# Side-chain recognition between a nanobody and a bacterial nucleotidyl transferase domain protein

The target is a bacterial polymerase nucleotidyl transferase domain-containing protein.

Target sequence: MVKKTINKKVLNQILHFSNLLKEEGISYDKLILFGSFAKGTNHKYSDIDLCVVSKIFDKDYQGWFDRLWRIKSKEDIDINPMPFTPDDLTNKYYTLASEIRKTGIVIQ

Starting nanobody (VHH), numbered sequentially along the chain: QVQLVESGGGVVQPGRSLRLSCAASGFTGTIFRMGWYRQAPGKQRELVASILASDSSTNYADSVKGRFTISRDNSKNTMYLQMNSLKPEDTAVYYCATLILSDDYLTQYWGQGTQVTVSS

All structures and binding outcomes here are computed predictions, untested by experiment.

## Trial 1: R33G and L52I

The binder's R33, in CDR1, rests against target V106 and hydrogen-bonds to its backbone, while L52 in CDR2 grazes target I107 and Q108. Where R33G and L52I are made, predicted affinity falls sharply.

No reliable complex emerges, and the starting design remains the parent sequence. Glycine removes the side chain and loosens the backbone, which may explain the loss, although L52I could contribute.

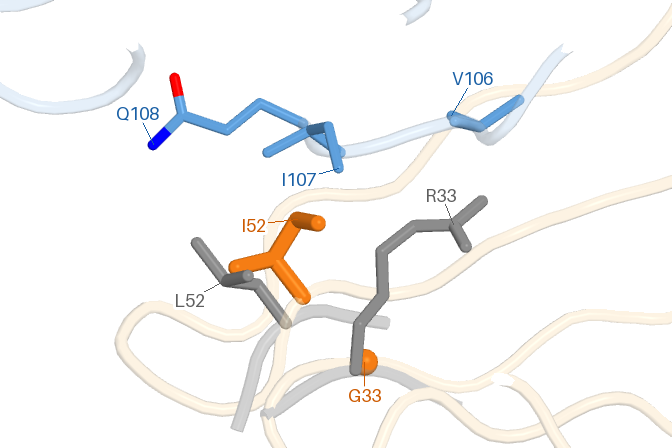
R33G and L52I near target V106, I107 and Q108, with old side chains gray, new ones orange and target residues blue. The close-ups each come from a single predicted structure, whose polar contacts are dashed; a bond that most other predictions lack is treated as absent in the text.

## Trial 2: R33L

Leucine replaces the arginine that reaches the backbone of target V106. The call on R33L: much worse predicted binding.

The binder has no dependable placement, and the mutation is dropped. In this parent sequence, leucine apparently offers nothing to offset the loss of arginine's contacts.

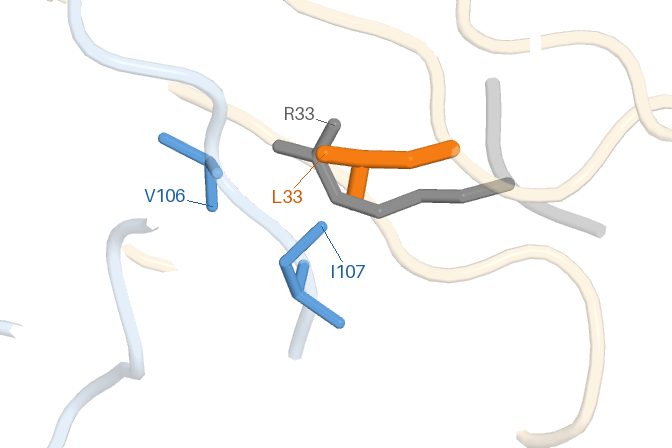
R33L beside target V106 and I107.

## Trial 3: L99T and Q108D

In the binder's CDR3, L99 lies against target I105 and I107, and Q108 pairs backbone to backbone with target K4. Introduce L99T and Q108D, and the result is a steep decline in modelled binding.

The bound geometry is uncertain, and neither mutation is kept. A small, polar threonine probably covers the isoleucines poorly, and aspartate tends to disfavor strand pairing, but these effects cannot be separated.

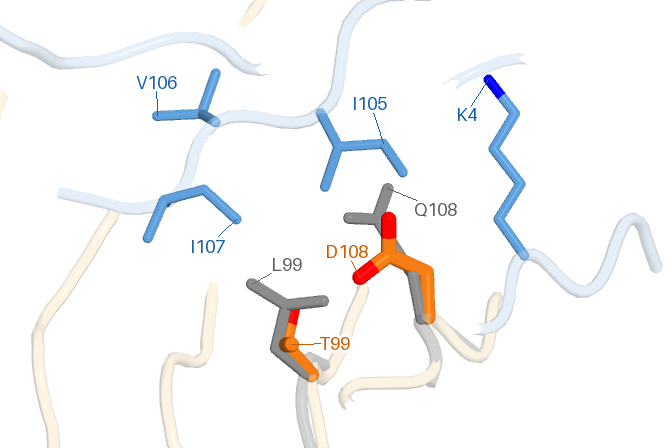
L99T and Q108D laid onto the parent's pose, with target K4, I105, V106 and I107.

## Trial 4: R33Y and D104Y

Tyrosines replace binder R33, the partner of target V106, and D104 in CDR3, whose backbone bonds to that of target K8. With R33Y and D104Y, expected affinity drops far below that of the parent sequence.

No trustworthy structure shows why. Either ring could be hard to accommodate, and both mutations are set aside.

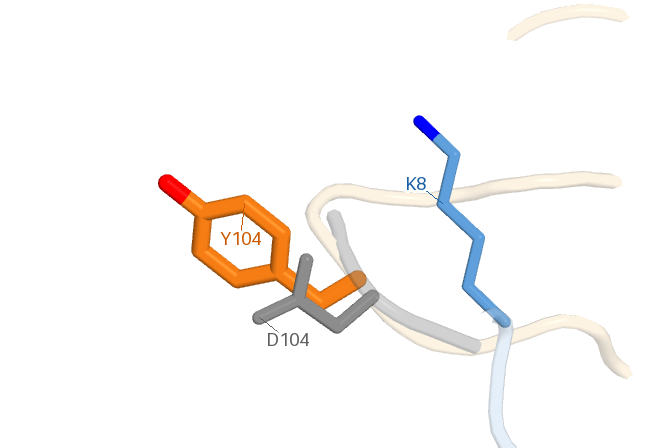
D104Y superimposed on the parent's pose beside target K8.

## Trial 5: L99V and Q108H

Valine shortens binder L99, which covers target I105 and I107, and histidine replaces binder Q108 opposite the backbone of target K4. For L99V with Q108H, the prediction is much weaker binding.

The variant cannot be placed with confidence and is discarded. Valine is nonpolar, so it may lack reach more than suitable chemistry, though this pair alone cannot show which mutation is responsible.

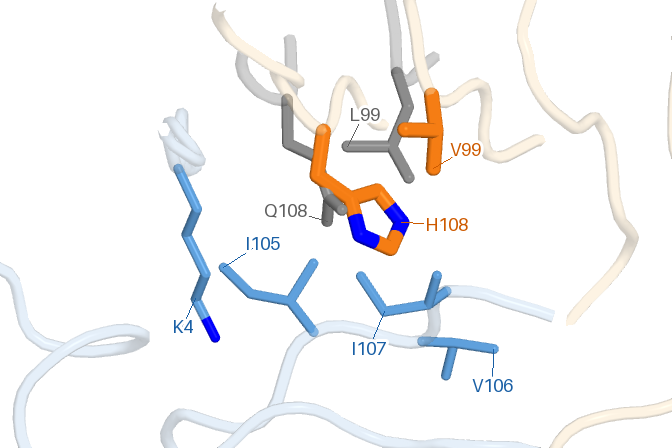
L99V and Q108H with target K4, I105, V106 and I107.

## Trial 6: R33Y

Tyrosine again replaces binder R33 beside target V106, now as the only mutation. Introducing R33Y brings a large loss of predicted binding.

No credible complex forms, perhaps because the ring fits poorly against the target strand. R33Y is thus sufficient to account for trial 4, leaving the effect of D104Y unknown.

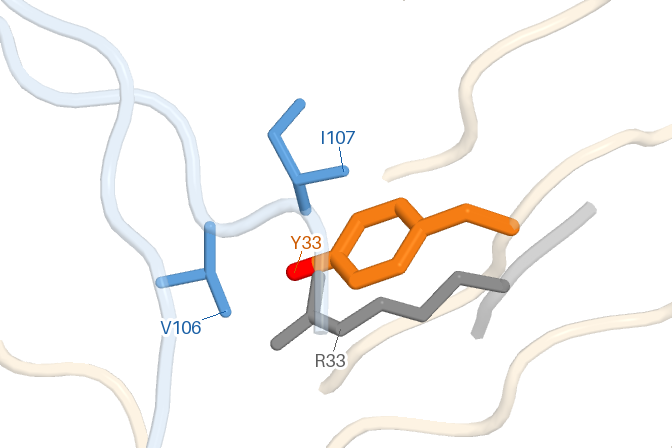
R33Y next to target V106 and I107.

## Trial 7: R33L and S54K

Leucine replaces binder R33 at target V106, and lysine replaces S54, a CDR2 residue with no lasting target contact. Where R33L and S54K are combined, computed affinity plunges.

The binding mode is unresolved, as with R33L alone. The added lysine restores the binder's net charge but evidently does not compensate, and the parent sequence stands.

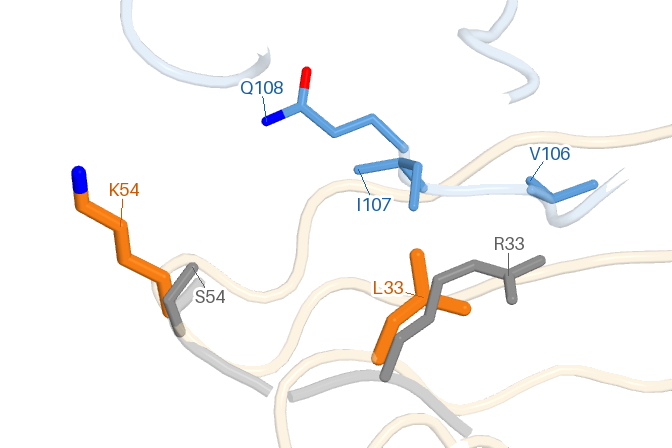
R33L and S54K with target V106, I107 and Q108.

## Trial 8: F32M and D104Q

Binder F32, in CDR1, nestles against L11 and L15 of a target helix and I107 of a target strand. Binder D104 pairs with the backbone of target K8. The verdict on F32M with D104Q: far poorer modelled binding.

There are no reliable contacts to inspect, and the pair is dropped. Loss of the aromatic ring is the likelier cause, since glutamine can in principle make the same backbone bond as aspartate.

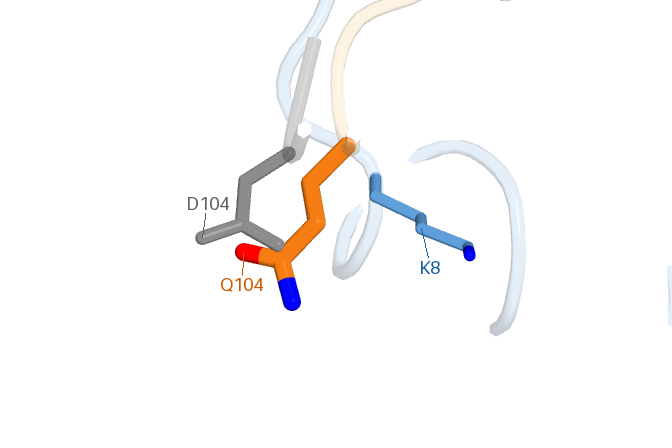
D104Q beside target K8.

## Trial 9: R33H

Histidine replaces binder R33, which both leans on target V106 and bonds to its backbone. Introduce R33H, and predicted binding shows no real shift.

H33 still touches V106 but loses the hydrogen bond, so that bond appears dispensable. A compact, polar ring may fit where tyrosine does not. With no clear gain, the parent sequence keeps arginine.

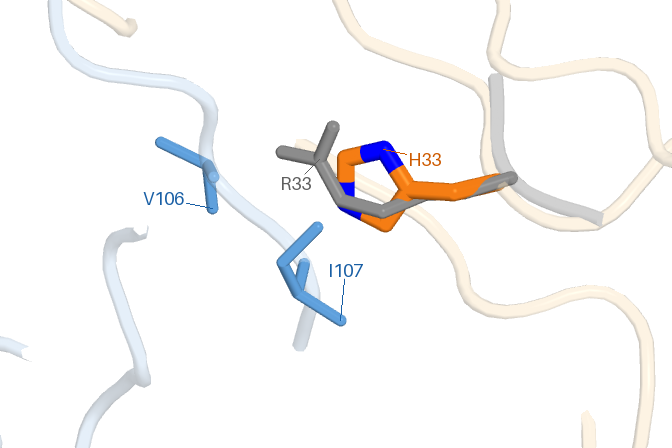
R33H alongside target V106 and I107.

## Trial 10: R33F and L101Y

Aromatic residues replace binder R33, beside target V106, and L101 in CDR3, which rests on target K8. When R33F and L101Y are made, expected affinity falls a long way.

The complex is poorly defined, and neither mutation is retained. Phenylalanine may share tyrosine's difficulty at position 33, but a separate cost from L101Y cannot be excluded.

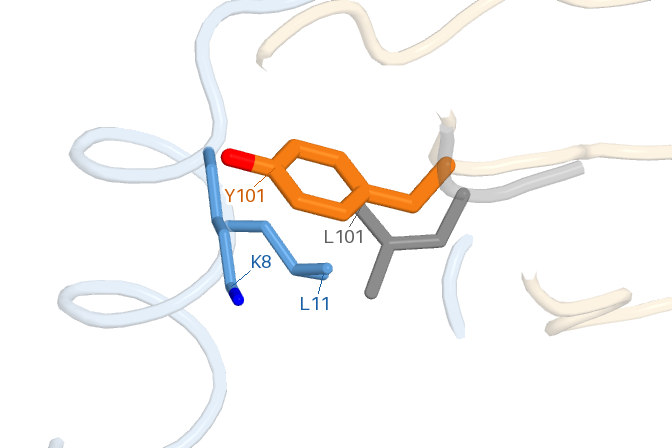
L101Y overlaid on the parent's pose, with target K8 and L11.

## Trial 11: L106M

Binder L106, in CDR3, shares a backbone hydrogen bond with target I6 and makes nonpolar contact with I6 and L11. The call on L106M: a major loss of computed affinity.

No convincing bound arrangement remains, and leucine stays. Methionine is similarly sized and hydrophobic, but unbranched and more flexible, which suggests that shape matters here.

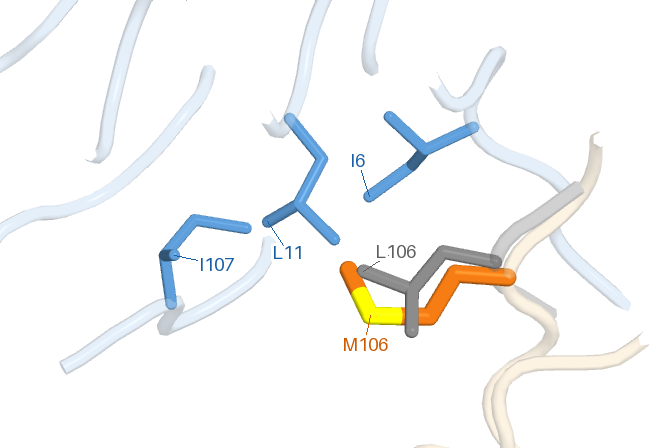
L106M among target I6, L11 and I107.

## Trial 12: L99V

Binder L99, which spans target I105 and I107, is shortened with no accompanying mutation. Introduce L99V, and modelled binding declines severely.

The binder's position is again uncertain. This mutation suffices to explain trial 5, so Q108H cannot be judged. Valine and threonine both branch close to the backbone and probably fall short of the surface that leucine reaches.

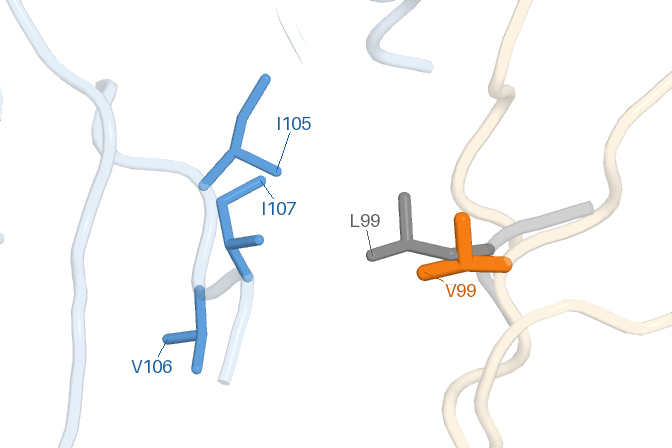
L99V facing target I105, V106 and I107.

## Trial 13: F32M

Methionine alone replaces the binder's phenylalanine against target L11, L15 and I107. Where F32M is made, predicted affinity drops steeply.

The variant finds no reliable seat on the target and is discarded. A flexible chain probably fills the space between helix and strand less well than a broad, rigid ring. Trial 8 can therefore be explained without any cost from D104Q.

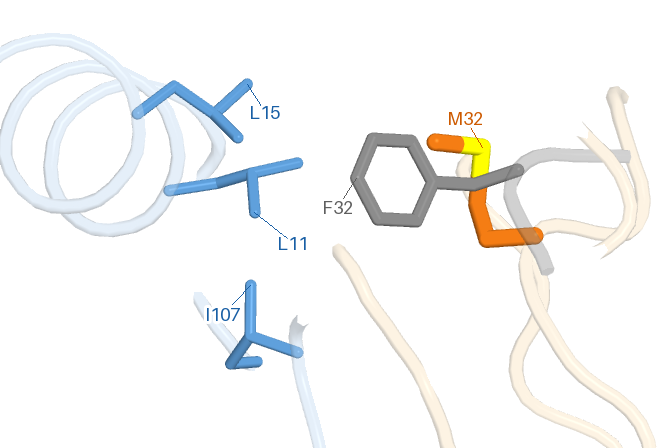
F32M with target L11, L15 and I107.

## Trial 14: R33K and D104E

Both mutations conserve charge, at binder positions that bond to the backbones of target V106 and K8, respectively. For R33K with D104E, the prediction is no appreciable difference.

K33 keeps the hydrogen bond to V106 but no longer lies against it, and E104 keeps the backbone pairing with K8. These preserved bonds are consistent with the even result, and the parent sequence is unchanged.

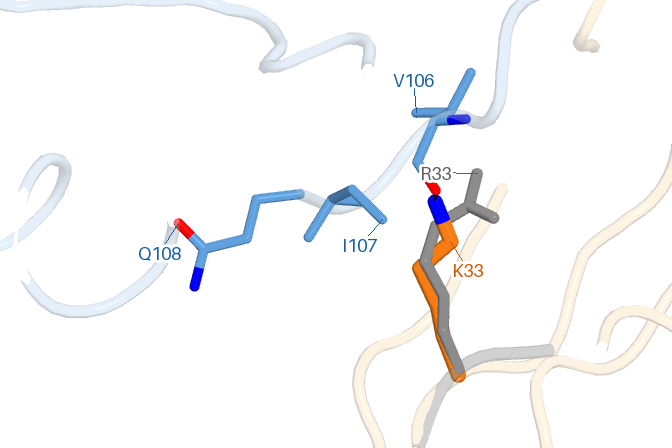
R33K near target V106, I107 and Q108.

## Trial 15: D104E

Binder D104, the backbone partner of target K8, is lengthened by a methylene group while R33 stays in place. Introducing D104E gives an improvement in predicted binding.

E104 makes the same backbone bond, so the contacts do not explain the gain. Glutamate's greater tolerance of extended conformations is one possibility. The comparison also suggests that R33K offsets this benefit in trial 14. D104E joins the parent sequence.

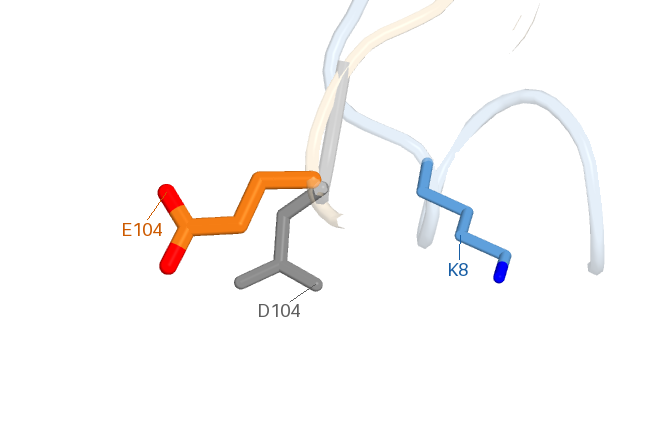
D104E beside target K8.

## Trial 16: F32W and S102T

Tryptophan enlarges the binder ring that meets target L11, L15 and I107, and threonine replaces S102 in CDR3, which only brushes target K8. Where F32W and S102T are made, modelled affinity climbs.

W32 stays against L11 and L15 and now hydrogen-bonds to the backbone of I107, while T102 remains at the margin of K8. Elsewhere, binder R45 gains contact with target M1 and binder L52 with target Q108, but binder L106 loses its packing against target I6.

An indole offers both an aromatic face and a hydrogen-bond donor, making it a plausible source of the gain, though neither mutation is tested alone. Both are carried forward.

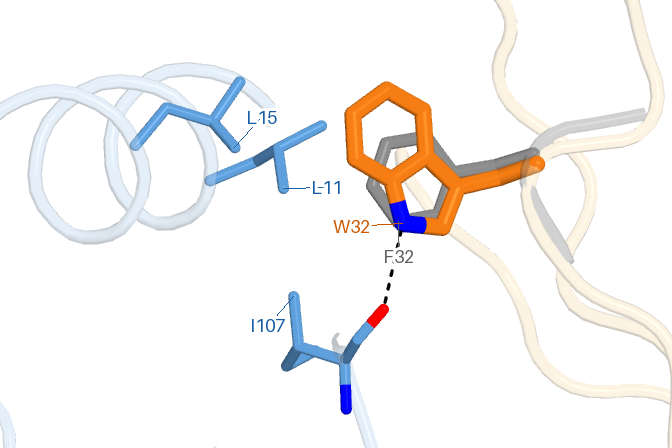
F32W with target L11, L15 and I107.

## Trial 17: N59S and Q108L

Binder N59, in CDR2, hydrogen-bonds to the backbone of target D29, and binder Q108 pairs with the backbone of target K4. The verdict on N59S with Q108L: about the same computed affinity.

S59 loses the bond to D29 and merely skims target K30. L108 keeps its backbone pairing and adds contact with target I105, while binder R33 gains contact with target I107. Gains and losses may cancel, and neither mutation is adopted.

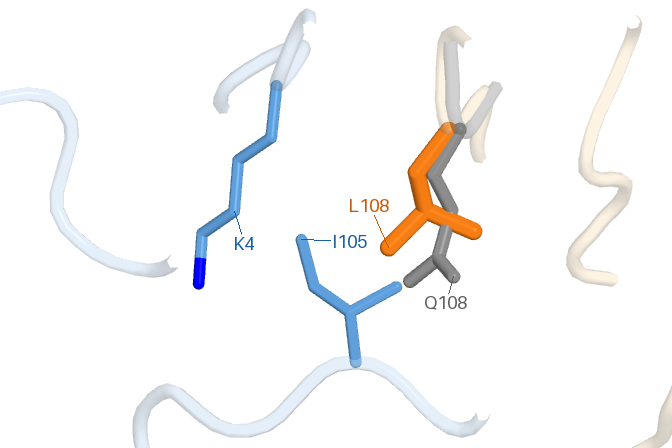
Binder mutation Q108L with target K4 and I105.

## Trial 18: R33I and D103E

Isoleucine replaces binder R33, still bonded to and resting on target V106. Glutamate replaces D103 in CDR3, which has only glancing contact with target K8. Introduce R33I and D103E, and expected binding improves.

I33 gives up V106 and lies against target Q108, while E103 remains peripheral. Binder N59 now presses on target K30 and binder Q108 on target I105, whereas framework residues R45 and Y95 lose contact with target M1.

Isoleucine favors strand conformations and may suit a slightly adjusted fit beside W32. However, its effect is not separated from that of D103E, and leucine was tried in a different parent sequence, so the isomers cannot be compared directly. Both mutations are kept.

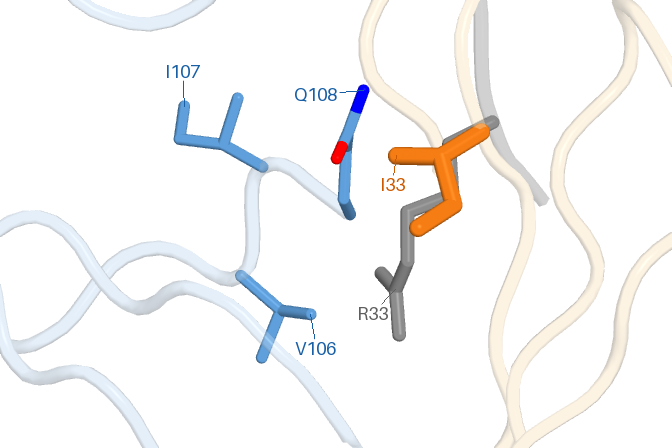
R33I near target V106, I107 and Q108.

## What the target asks of a binder

The best design comes from trial 18 and carries F32W, R33I, S102T, D103E and D104E. Its predicted binding is far better than that of the starting design, with moderate confidence in the modelled interface.

Final sequence: QVQLVESGGGVVQPGRSLRLSCAASGFTGTIWIMGWYRQAPGKQRELVASILASDSSTNYADSVKGRFTISRDNSKNTMYLQMNSLKPEDTAVYYCATLILTEEYLTQYWGQGTQVTVSS

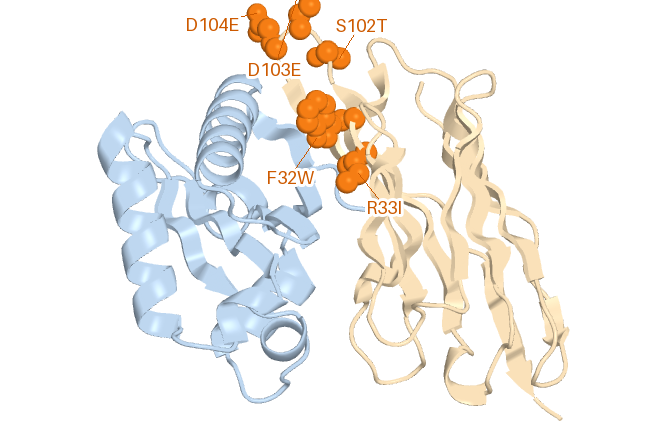
The whole final complex, with the target pale blue, the binder pale orange and side chains that differ from the start as orange spheres.

The predictions favor closely fitted nonpolar side chains over target L11, L15, I105 and I107. Binder position 32 does best with an aromatic ring, and tryptophan can also bond to the target backbone. Positions 99 and 106 favor leucine. Even conservative replacements are costly in these models, so methionine at 32 or 106 and valine at 99 are best avoided.

The favored designs also run CDR3 along the target's N-terminal segment, pairing the backbones of binder residues 104, 106 and 108 with target K8, I6 and K4. Glutamate is preferred to aspartate at binder position 104, and either glutamine or leucine at 108 preserves the pairing. Outside CDR3, binder N59 meets target D29 and K30, and framework Q44 bonds to target S98 and R101, though neither contribution is isolated. Like charges remain close between binder D62 and target D87, and between binder K65 and target K55, with untested consequences.

Binder position 33 is selective, but requires neither a positive charge nor a hydrogen bond. Alongside F32, the predictions accept arginine, histidine and, at some apparent cost, lysine, and they disfavor the variants carrying glycine, leucine, phenylalanine or tyrosine. The most favored combination places isoleucine there, together with W32 and E103.